Nanobody variants against restriction endonuclease subunit S

The target is restriction endonuclease subunit S from Gammaproteobacteria.

Target sequence: MTDKQTVKFGDICKEVKLTTKDPIGDGYERYIGLEHLDSGSLKIKRWGSIIEDNPSFTRVFKKGQILFGKRRPYLRKAAVAEFDGICSSDILVLDVKDNKVNFELFYYLVKSEAVWAEAIRSSSGSLSPRTKFKSLANVEFKLPSSSELVSISNFLHNSSLVV

Starting nanobody, numbered sequentially along the chain: QVQLQESGGGSVQAGGSLRLSCVASGSIFNAYAMDWYRQAPGKQRELVAGIDITGLKNYGDFVKGRFTISRDNAKNTVYLQMDSLKPEDTAVYYCAADVLGYNGQYTDYWGHGTQVTVSS

Folding the sequences together gives this model.
């Protein structure tokens, strides 16, 4: 198969809307606010302590999901979760939609200029500049054929350790 | 409960320079981000520049290296140095601050704006 396919970001991933009313009772220890996320790196380096800081957050994330800063998206803050926790409502929690090609393609698309340009564009003109997953879900990509996707995924897997 | 006061606006000839200042006062705990926006008559408000508490900066595409944002965290003040001004830069310039509260929630505060007029 050599045909290229157009896919939407919303075909690859979904917004997760899991919440908790009792973070400590549900076993969560760490929280993520926008101040903990870095620009240009998906690695988590900082977090808060729920017991020490008593945040008012209720949104739940799980290890492997993406934490995407939707407030002032020109700051380009996102990370891959390395633990389960709770986060600010100013963070979109994203996960793969079923058994898509692999997590490396998902993470690569999250870093793409196309996704961030739309986040910035859709956040403009308001007193509280933020994007919505609905806007990001409509971003389109032209993906190579299945054999080309395997080659790209293998290349990203072999080189993604430096990103 | 946070108040933002812009200053430094005015009229200048094309090619000239202005420096805007914005001081945050009231019950404030280090603004997470401070921004400059502008709005020309009949246009939507647009981001001019933003700077977070760590000094990470961003500029609108139209800036093209002509403006520089900076901040003094000890004074809760953000600055916008505007050089090589063009008539297209004529607008009301607004200061904004994004403040992290004790509960971990962010709140936006806005100044009243300062007029910048660039004549050809």
């Amino acid at each position: 198969m050599t045909d290229k396919q157009t896919v939407k970001f919303g075909d690859i991933c979904k917004e997760v809307k899991l919440t908790t009313k009792d973070p400590i009772g549900d076993g969560y220890e760490r929280y993520i606010g926008l101040e903990h996320l870095d620009s240009g790196s998906l690695k988590i380096k900082r977090w808060g302590s729920i017991i020490e800081d008593n945040p008012s957050f209720t949104r739940v994330f799980k290890k492997g999901q993406i934490l995407f800063g939707k407030r002032r998206p020109y700051l380009r803050k996102a990370a891959v979760a390395e633990f389960d926790g709770i986060c600010s409502s100013d963070i979109l929690v994203l996960d793969v939609k079923d058994n898509k090609v692999n997590f490396e393609l998902f993470y690569y698309l999250v870093k793409s200029e196309a996704v961030w340009a739309e986040a910035i564009r859709s956040s403009s003109g308001s007193l509280s500049p933020r994007t919505k997953f609905k806007s990001l879900a409509n971003v389109e990509f032209k993906l190579p054929s299945s054999s080309e996707l395997v080659s790209i995924s293998n290349f990203l897997h072999n080189s993604s350790l430096v990103v | 409960q946070v108040q933002l006061q812009e200053s430094g606006g005015g009229s200048v000839q094309a090619g000239g320079s202005l420096r805007l200042s914005c001081v945050a006062s009231g019950s404030i705990f280090n603004a997470y981000a401070m921004d400059w926006y502008r709005q020309a008559p009949g246009k939507q408000r647009e981001l001019v520049a933003g700077i977070d508490i760590t000094g990470l900066k961003n500029y609108g595409d139209f800036v093209k290296g002509r403006f520089t944002i900076s901040r003094d965290n000890a004074k809760n003040t953000v600055y916008l140095q505007m050089d090589s001004l063009k008539p297209e830069d004529t607008a009301v310039y607004y200061c904004a601050a994004d403040v992290l509260g004790y509960n971990g929630q962010y709140t936006d505060y806005w100044g009243h704006g300062t007029q910048v007029t660039v004549s050809s």

Every structure and binding outcome here is a computational prediction, not a measurement.

What does D35S do to the starting nanobody? Its D35, in CDR1, lies against target R72 and Y74, forming a salt bridge with the first and a hydrogen bond with the second.

Result: Computed binding goes down sharply, and the variant cannot be placed reliably on the target. The likely reason is that serine has no negative charge to pair with the arginine.

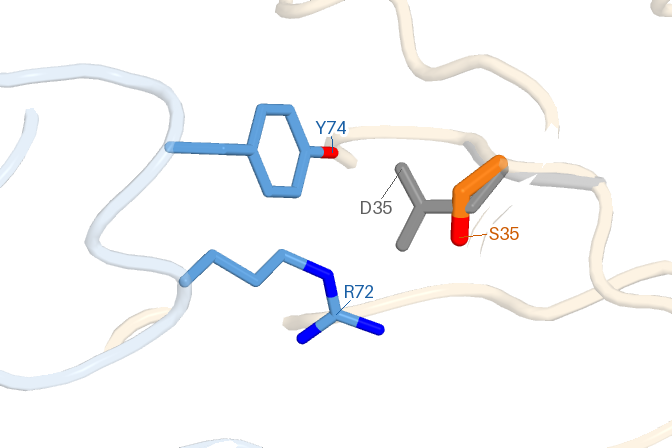
D35S is overlaid on the earlier pose, with the old side chain gray, the new one orange and target R72 and Y74 blue. Throughout, dashed lines are the polar contacts of just the one model drawn; the discussion ignores those that don't recur across predictions.

How does D98E fare, keeping the charge while lengthening the side chain? Binder D98, in CDR3, rests against target R71 and R72 and makes salt bridges with both.

Result: The swap is predicted to impair binding, and no dependable pose emerges. Since both residues are acidic, the position of the carboxylate probably matters here.

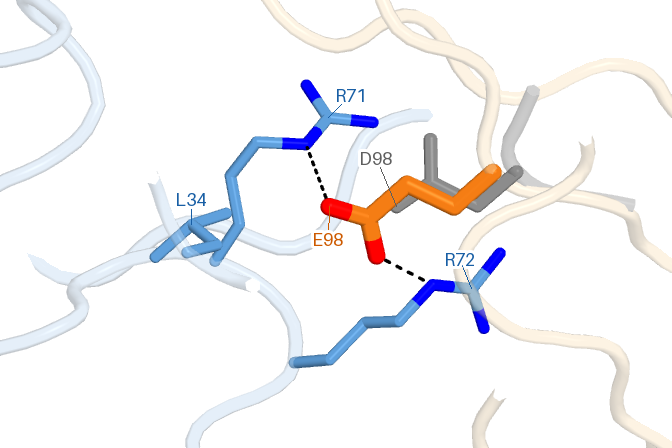
D98E is shown with target L34, R71 and R72.

What follows from Q105E, which turns a CDR3 amide into an acid? Binder Q105 hydrogen bonds to target S56.

Result: Computed binding goes up, and this variant becomes the running best. E105 bonds to the same serine, so the contacts do not explain the gain.

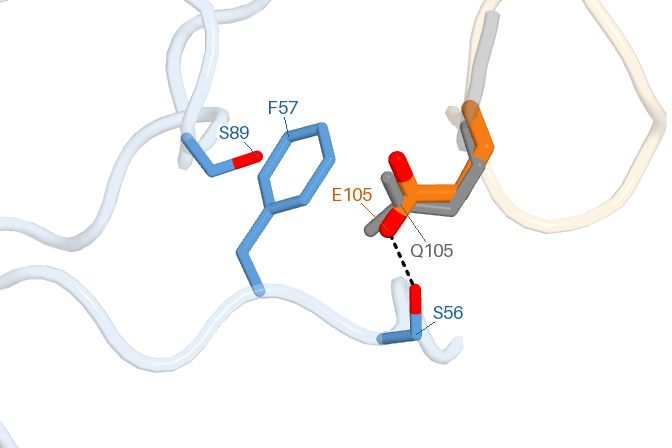
Q105E is shown with target S56, F57 and S89.

What happens when D35L, N58D and N103Y come together? Binder D35 engages target R72 and Y74, N58 in CDR2 leans on that tyrosine, and N103 in CDR3 makes backbone hydrogen bonds with target S56.

Result: The combination is expected to hurt greatly, and its pose is uncertain. Removing the acid at position 35 could be enough, as D35S suggests, but the three effects cannot be separated.

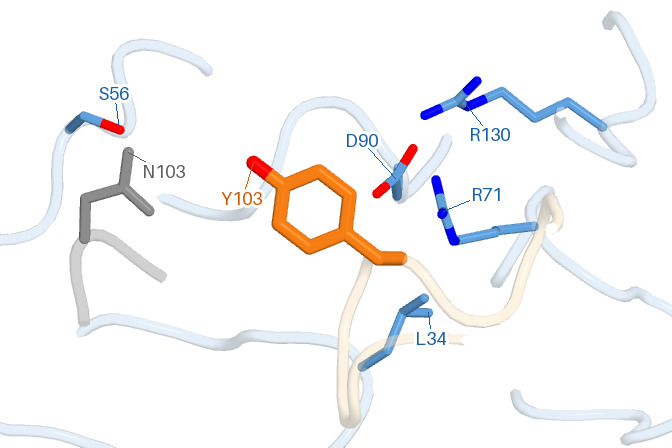
N103Y is overlaid on the earlier pose near target L34, S56, R71, D90 and R130.

How does N103Q do alone? It lengthens the binder residue that makes backbone hydrogen bonds with target S56.

Result: Computed binding goes down. Q103 only brushes target N54 through F57, while binder E105 loses its bond to target S56 and binder Y32 stops packing against target K77. Asparagine may favor a loop shape that lines up the bonds to the serine.

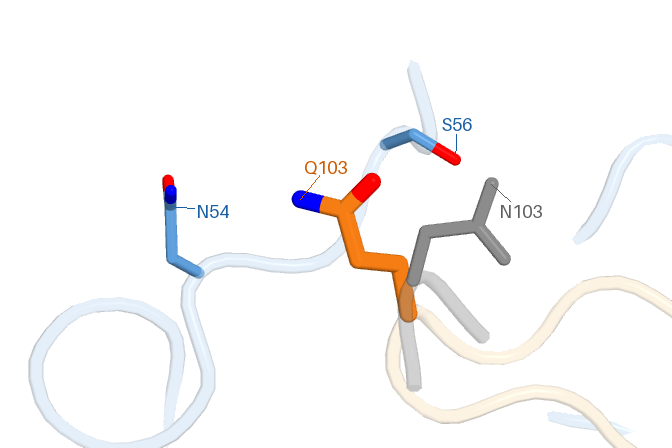
N103Q is shown with target N54 and S56.

And N103L, which puts a nonpolar side chain of similar size where the binder's asparagine meets target S56?

Result: This swap is predicted to impair binding. L103 keeps one backbone bond to the serine, and binder L56 gains contact with target S39. However, binder E105 loses its bond to target S56, and binder Y106 its bond to the backbone of target E35. Again, the change seems to disturb the surrounding loop.

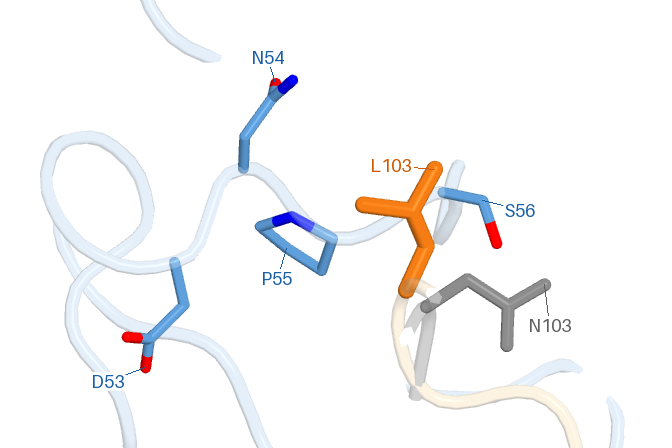
N103L is shown with target D53, N54, P55 and S56.

What comes of A33L, D35N and N103G? Binder A33, in CDR1, grazes target R72, Y74 and L75, while D35 bonds to the first two and N103 to target S56.

Result: Computed binding goes down steeply, with no trustworthy pose to inspect. Asparagine has roughly the shape of aspartate without its charge, which fits a need for an acid at position 35, though the other swaps may share the blame.

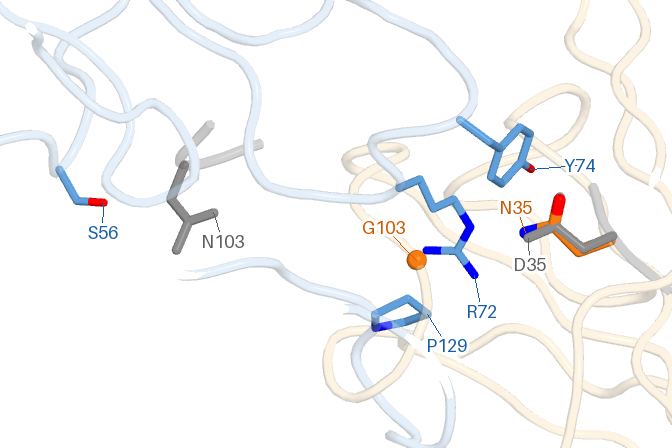
D35N and N103G are overlaid on the earlier pose with target S56, R72, Y74 and P129.

What do K57I and N58F do in CDR2? Binder K57 has no consistent contact with the target, and N58 rests on target Y74.

Result: The pair is predicted to improve binding and joins Q105E in the running best. F58 lies against target Y74 and I120, while I57 still has no steady partner. Binder E105 trades target S56 for F57 and S88, and binder Y32 and Y106 give up packing against target L34 and a bond to target E35, respectively. The ring's broader nonpolar contact is a plausible cause, but neither swap is tested alone.

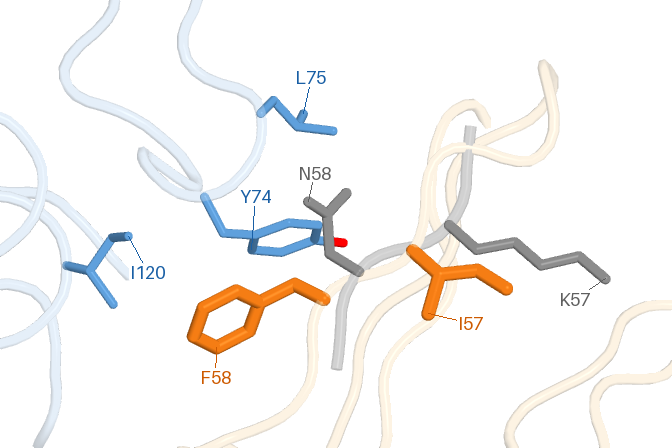
N58F and K57I are shown with target Y74, L75 and I120.

How does the design respond to F58L, Y106T and T107A, each a smaller side chain? Binder F58 touches target Y74 and I120. In CDR3, Y106 sits against target L34 and R71, and T107 skims that arginine.

Result: These swaps are expected to hurt badly. L58 keeps target Y74 but loses I120. T106 hydrogen bonds to target R71 and D90, and binder Y32 settles against target L34 and E35. The new contacts apparently cannot replace two aromatic rings, although the cost of each swap is unknown.

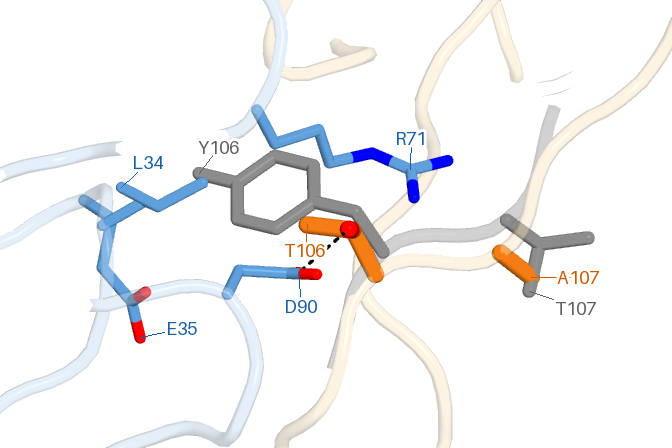
Y106T and T107A are shown with target L34, E35, R71 and D90.

What about A33E, T107Q and D108Y? Binder A33 lightly touches target R72 and Y74, as T107 does target R71. Binder D108, in CDR3, forms salt bridges with both arginines and a hydrogen bond with target S128.

Result: Computed binding goes down by a wide margin, and the variant has no reliable placement. Losing the acid that pairs with both arginines is a likely contributor, though this variant does not isolate it.

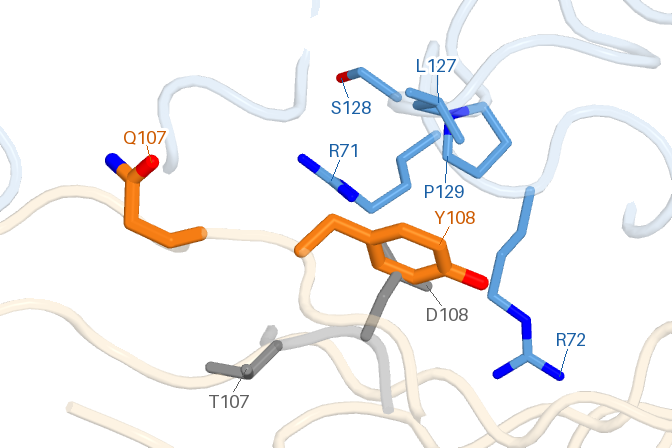
D108Y and T107Q are shown with target R71, R72, L127, S128 and P129.

What does G50L change? Binder G50, in CDR2, has no side chain and only faint contact with target Y74.

Result: The swap is predicted to impair binding severely. L50 reaches target R72 and L75, and binder Y32 and D52 gain contacts. But binder D35 loses both its bond and its packing with target Y74, and binder F58 leaves target I120. The added bulk probably crowds the space around the target tyrosine.

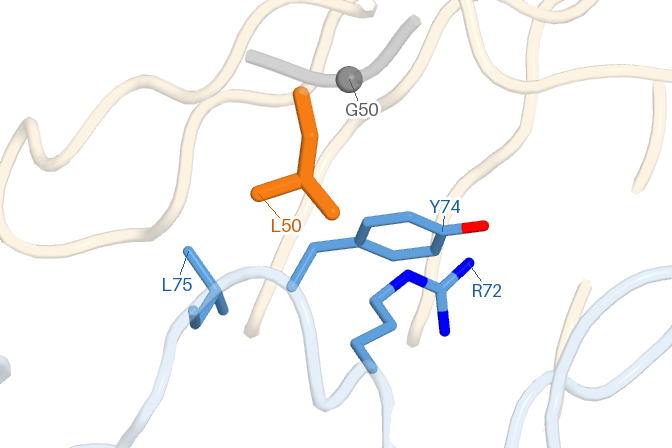
G50L is shown with target R72, Y74 and L75.

How do G104Q, T107Q and D108E fare in CDR3? Binder G104 brushes target E35 and F57, T107 brushes target R71, and D108 bonds to target R71, R72 and S128.

Result: The set is expected to hurt. Q104 hydrogen bonds to target Y31 and lies against it and target D53, P55 and F57. Yet E108 keeps target R72 and S128 without the salt bridge to R71, and binder D35 and E105 lose contacts too. These losses may outweigh the added surface.

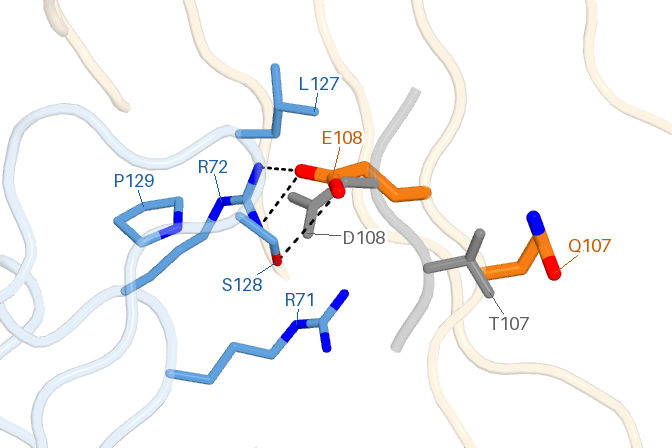
D108E and T107Q are shown with target R71, R72, L127, S128 and P129.

What does D108E do by itself, in place of the aspartate that links target R71, R72 and S128?

Result: Computed binding goes down. E108 again holds target R72 and S128 but not R71, and binder E105 loses target F57 and S88, despite new contacts at binder Y32, R45 and D52. The shorter aspartate seems better placed to serve both arginines.

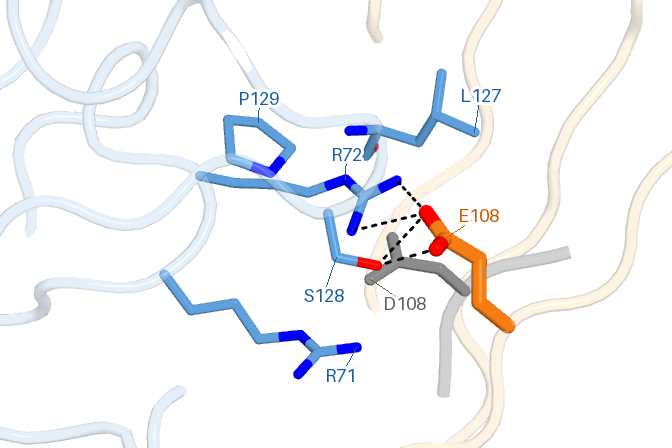
D108E is shown with target R71, R72, L127, S128 and P129.

What is the effect of A33V, L56I and T107E, one in each CDR? All three binder residues make only marginal contact: A33 with target R72 and Y74, L56 with target S39, Y74 and L75, and T107 with target R71.

Result: The trio is expected to help and enters the running best. The pose shifts, with V33 against target R72 and I56 against target D38 and S39, while E107 still only skims target R71. Binder Y32 gains packing with target L34 and E35, and binder D52 exchanges target L75 for a salt bridge with K77. Binder D35 loses its packing but keeps its polar bonds. The branched side chains may fill loose spots, but no single swap can be credited.

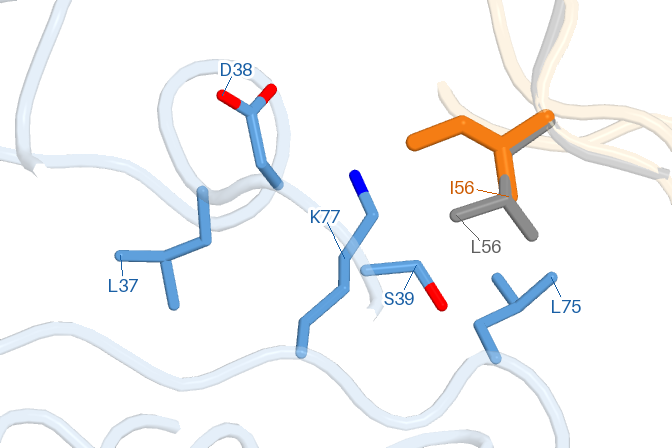
L56I is shown with the old binder overlaid on the new pose, near target L37, D38, S39, L75 and K77.

Where do F58L and N103F lead? In the shifted pose, binder F58 rests on target Y74, and N103 scarcely meets target S56.

Result: Computed binding goes down heavily. L58 still touches the tyrosine, F103 forms a hydrogen bond from its backbone to that of target S56, and binder I56 loses target D38. Such modest changes do not explain so large a drop. Both variants containing F58L fare poorly, which hints that the ring matters.

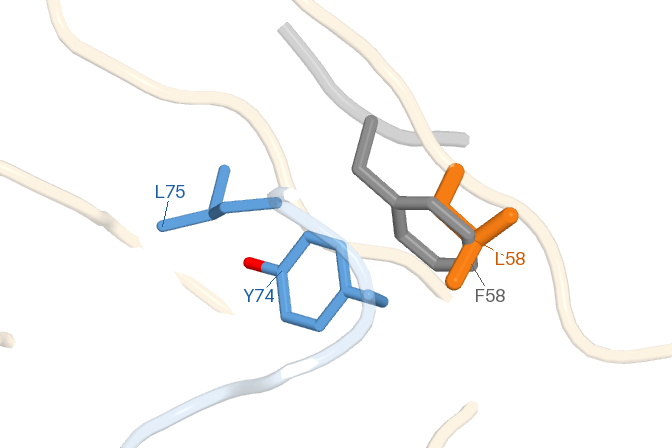
F58L is shown with target Y74 and L75.

What happens with D35A in this pose? Binder D35 has a salt bridge to target R72 and a hydrogen bond to target Y74.

Result: The swap is predicted to impair binding greatly. A35 merely grazes the tyrosine, binder I56 leaves target D38 and S39, and binder L100 leaves target F57. Binder Y37 picks up a hydrogen bond to target R72, but a neutral partner appears to be a poor substitute for the acid.

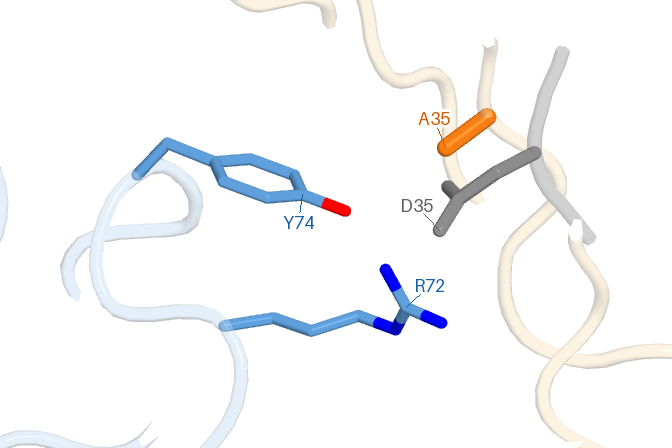
D35A is shown with target R72 and Y74.

And D35E, which lengthens the binder acid that bonds to target R72 and Y74?

Result: Computed binding is about unchanged, so the running best keeps D35. The glutamate retains both bonds and also presses against the arginine, while binder I56 loses target D38. Unlike positions 98 and 108, this site seems to accept either acid.

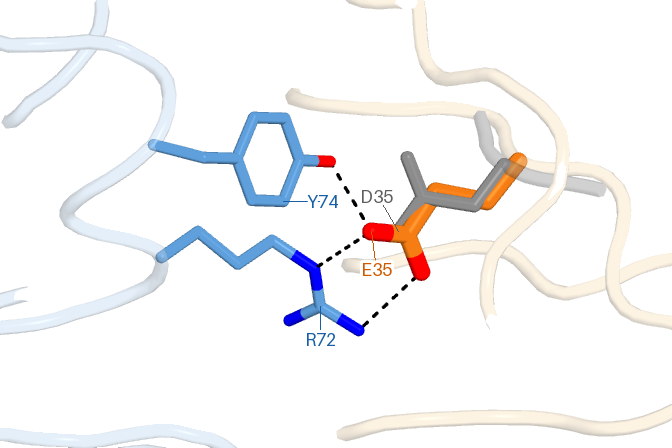
D35E is shown with target R72 and Y74.

The best design overall carries A33V, L56I, K57I, N58F, Q105E and T107E. It is predicted to bind far better than the start, and its interface is modelled with confidence.

Final sequence: QVQLQESGGGSVQAGGSLRLSCVASGSIFNAYVMDWYRQAPGKQRELVAGIDITGIIFYGDFVKGRFTISRDNAKNTVYLQMDSLKPEDTAVYYCAADVLGYNGEYEDYWGHGTQVTVSS

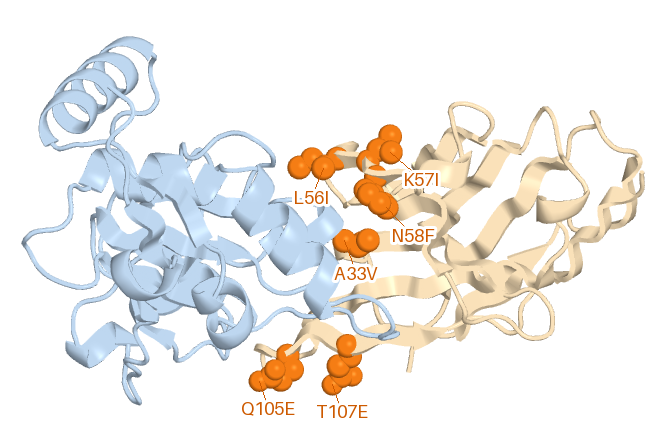
The final complex is shown with the target pale blue, the binder pale orange and the side chains that differ from the start as orange spheres.

The predictions favor a binder that meets target R71 and R72 with acids. Binder positions 98 and 108 pair with both arginines and prefer aspartate to glutamate. Position 35 takes either acid, bonding to target R72 and Y74.

Around this charged center, they favor aromatic packing, with binder F58 on target Y74, Y106 on target L34 and R71, and Y32 on target L34, E35 and K77. Compact branched residues appear to suit binder positions 33 and 56. These preferences are less certain, since they come from combined swaps or, for Y32, from contacts alone. Glutamate is favored over glutamine at binder position 105 for unclear reasons, and it ends up near the like charge of target D90.

The predictions argue against neutralizing binder position 35, lengthening D98 or D108, adding bulk at G50, replacing N103, or shrinking the rings at 58 and 106. Extra contacts elsewhere are not expected to make up for disturbing the bonds to target R71, R72 and Y74.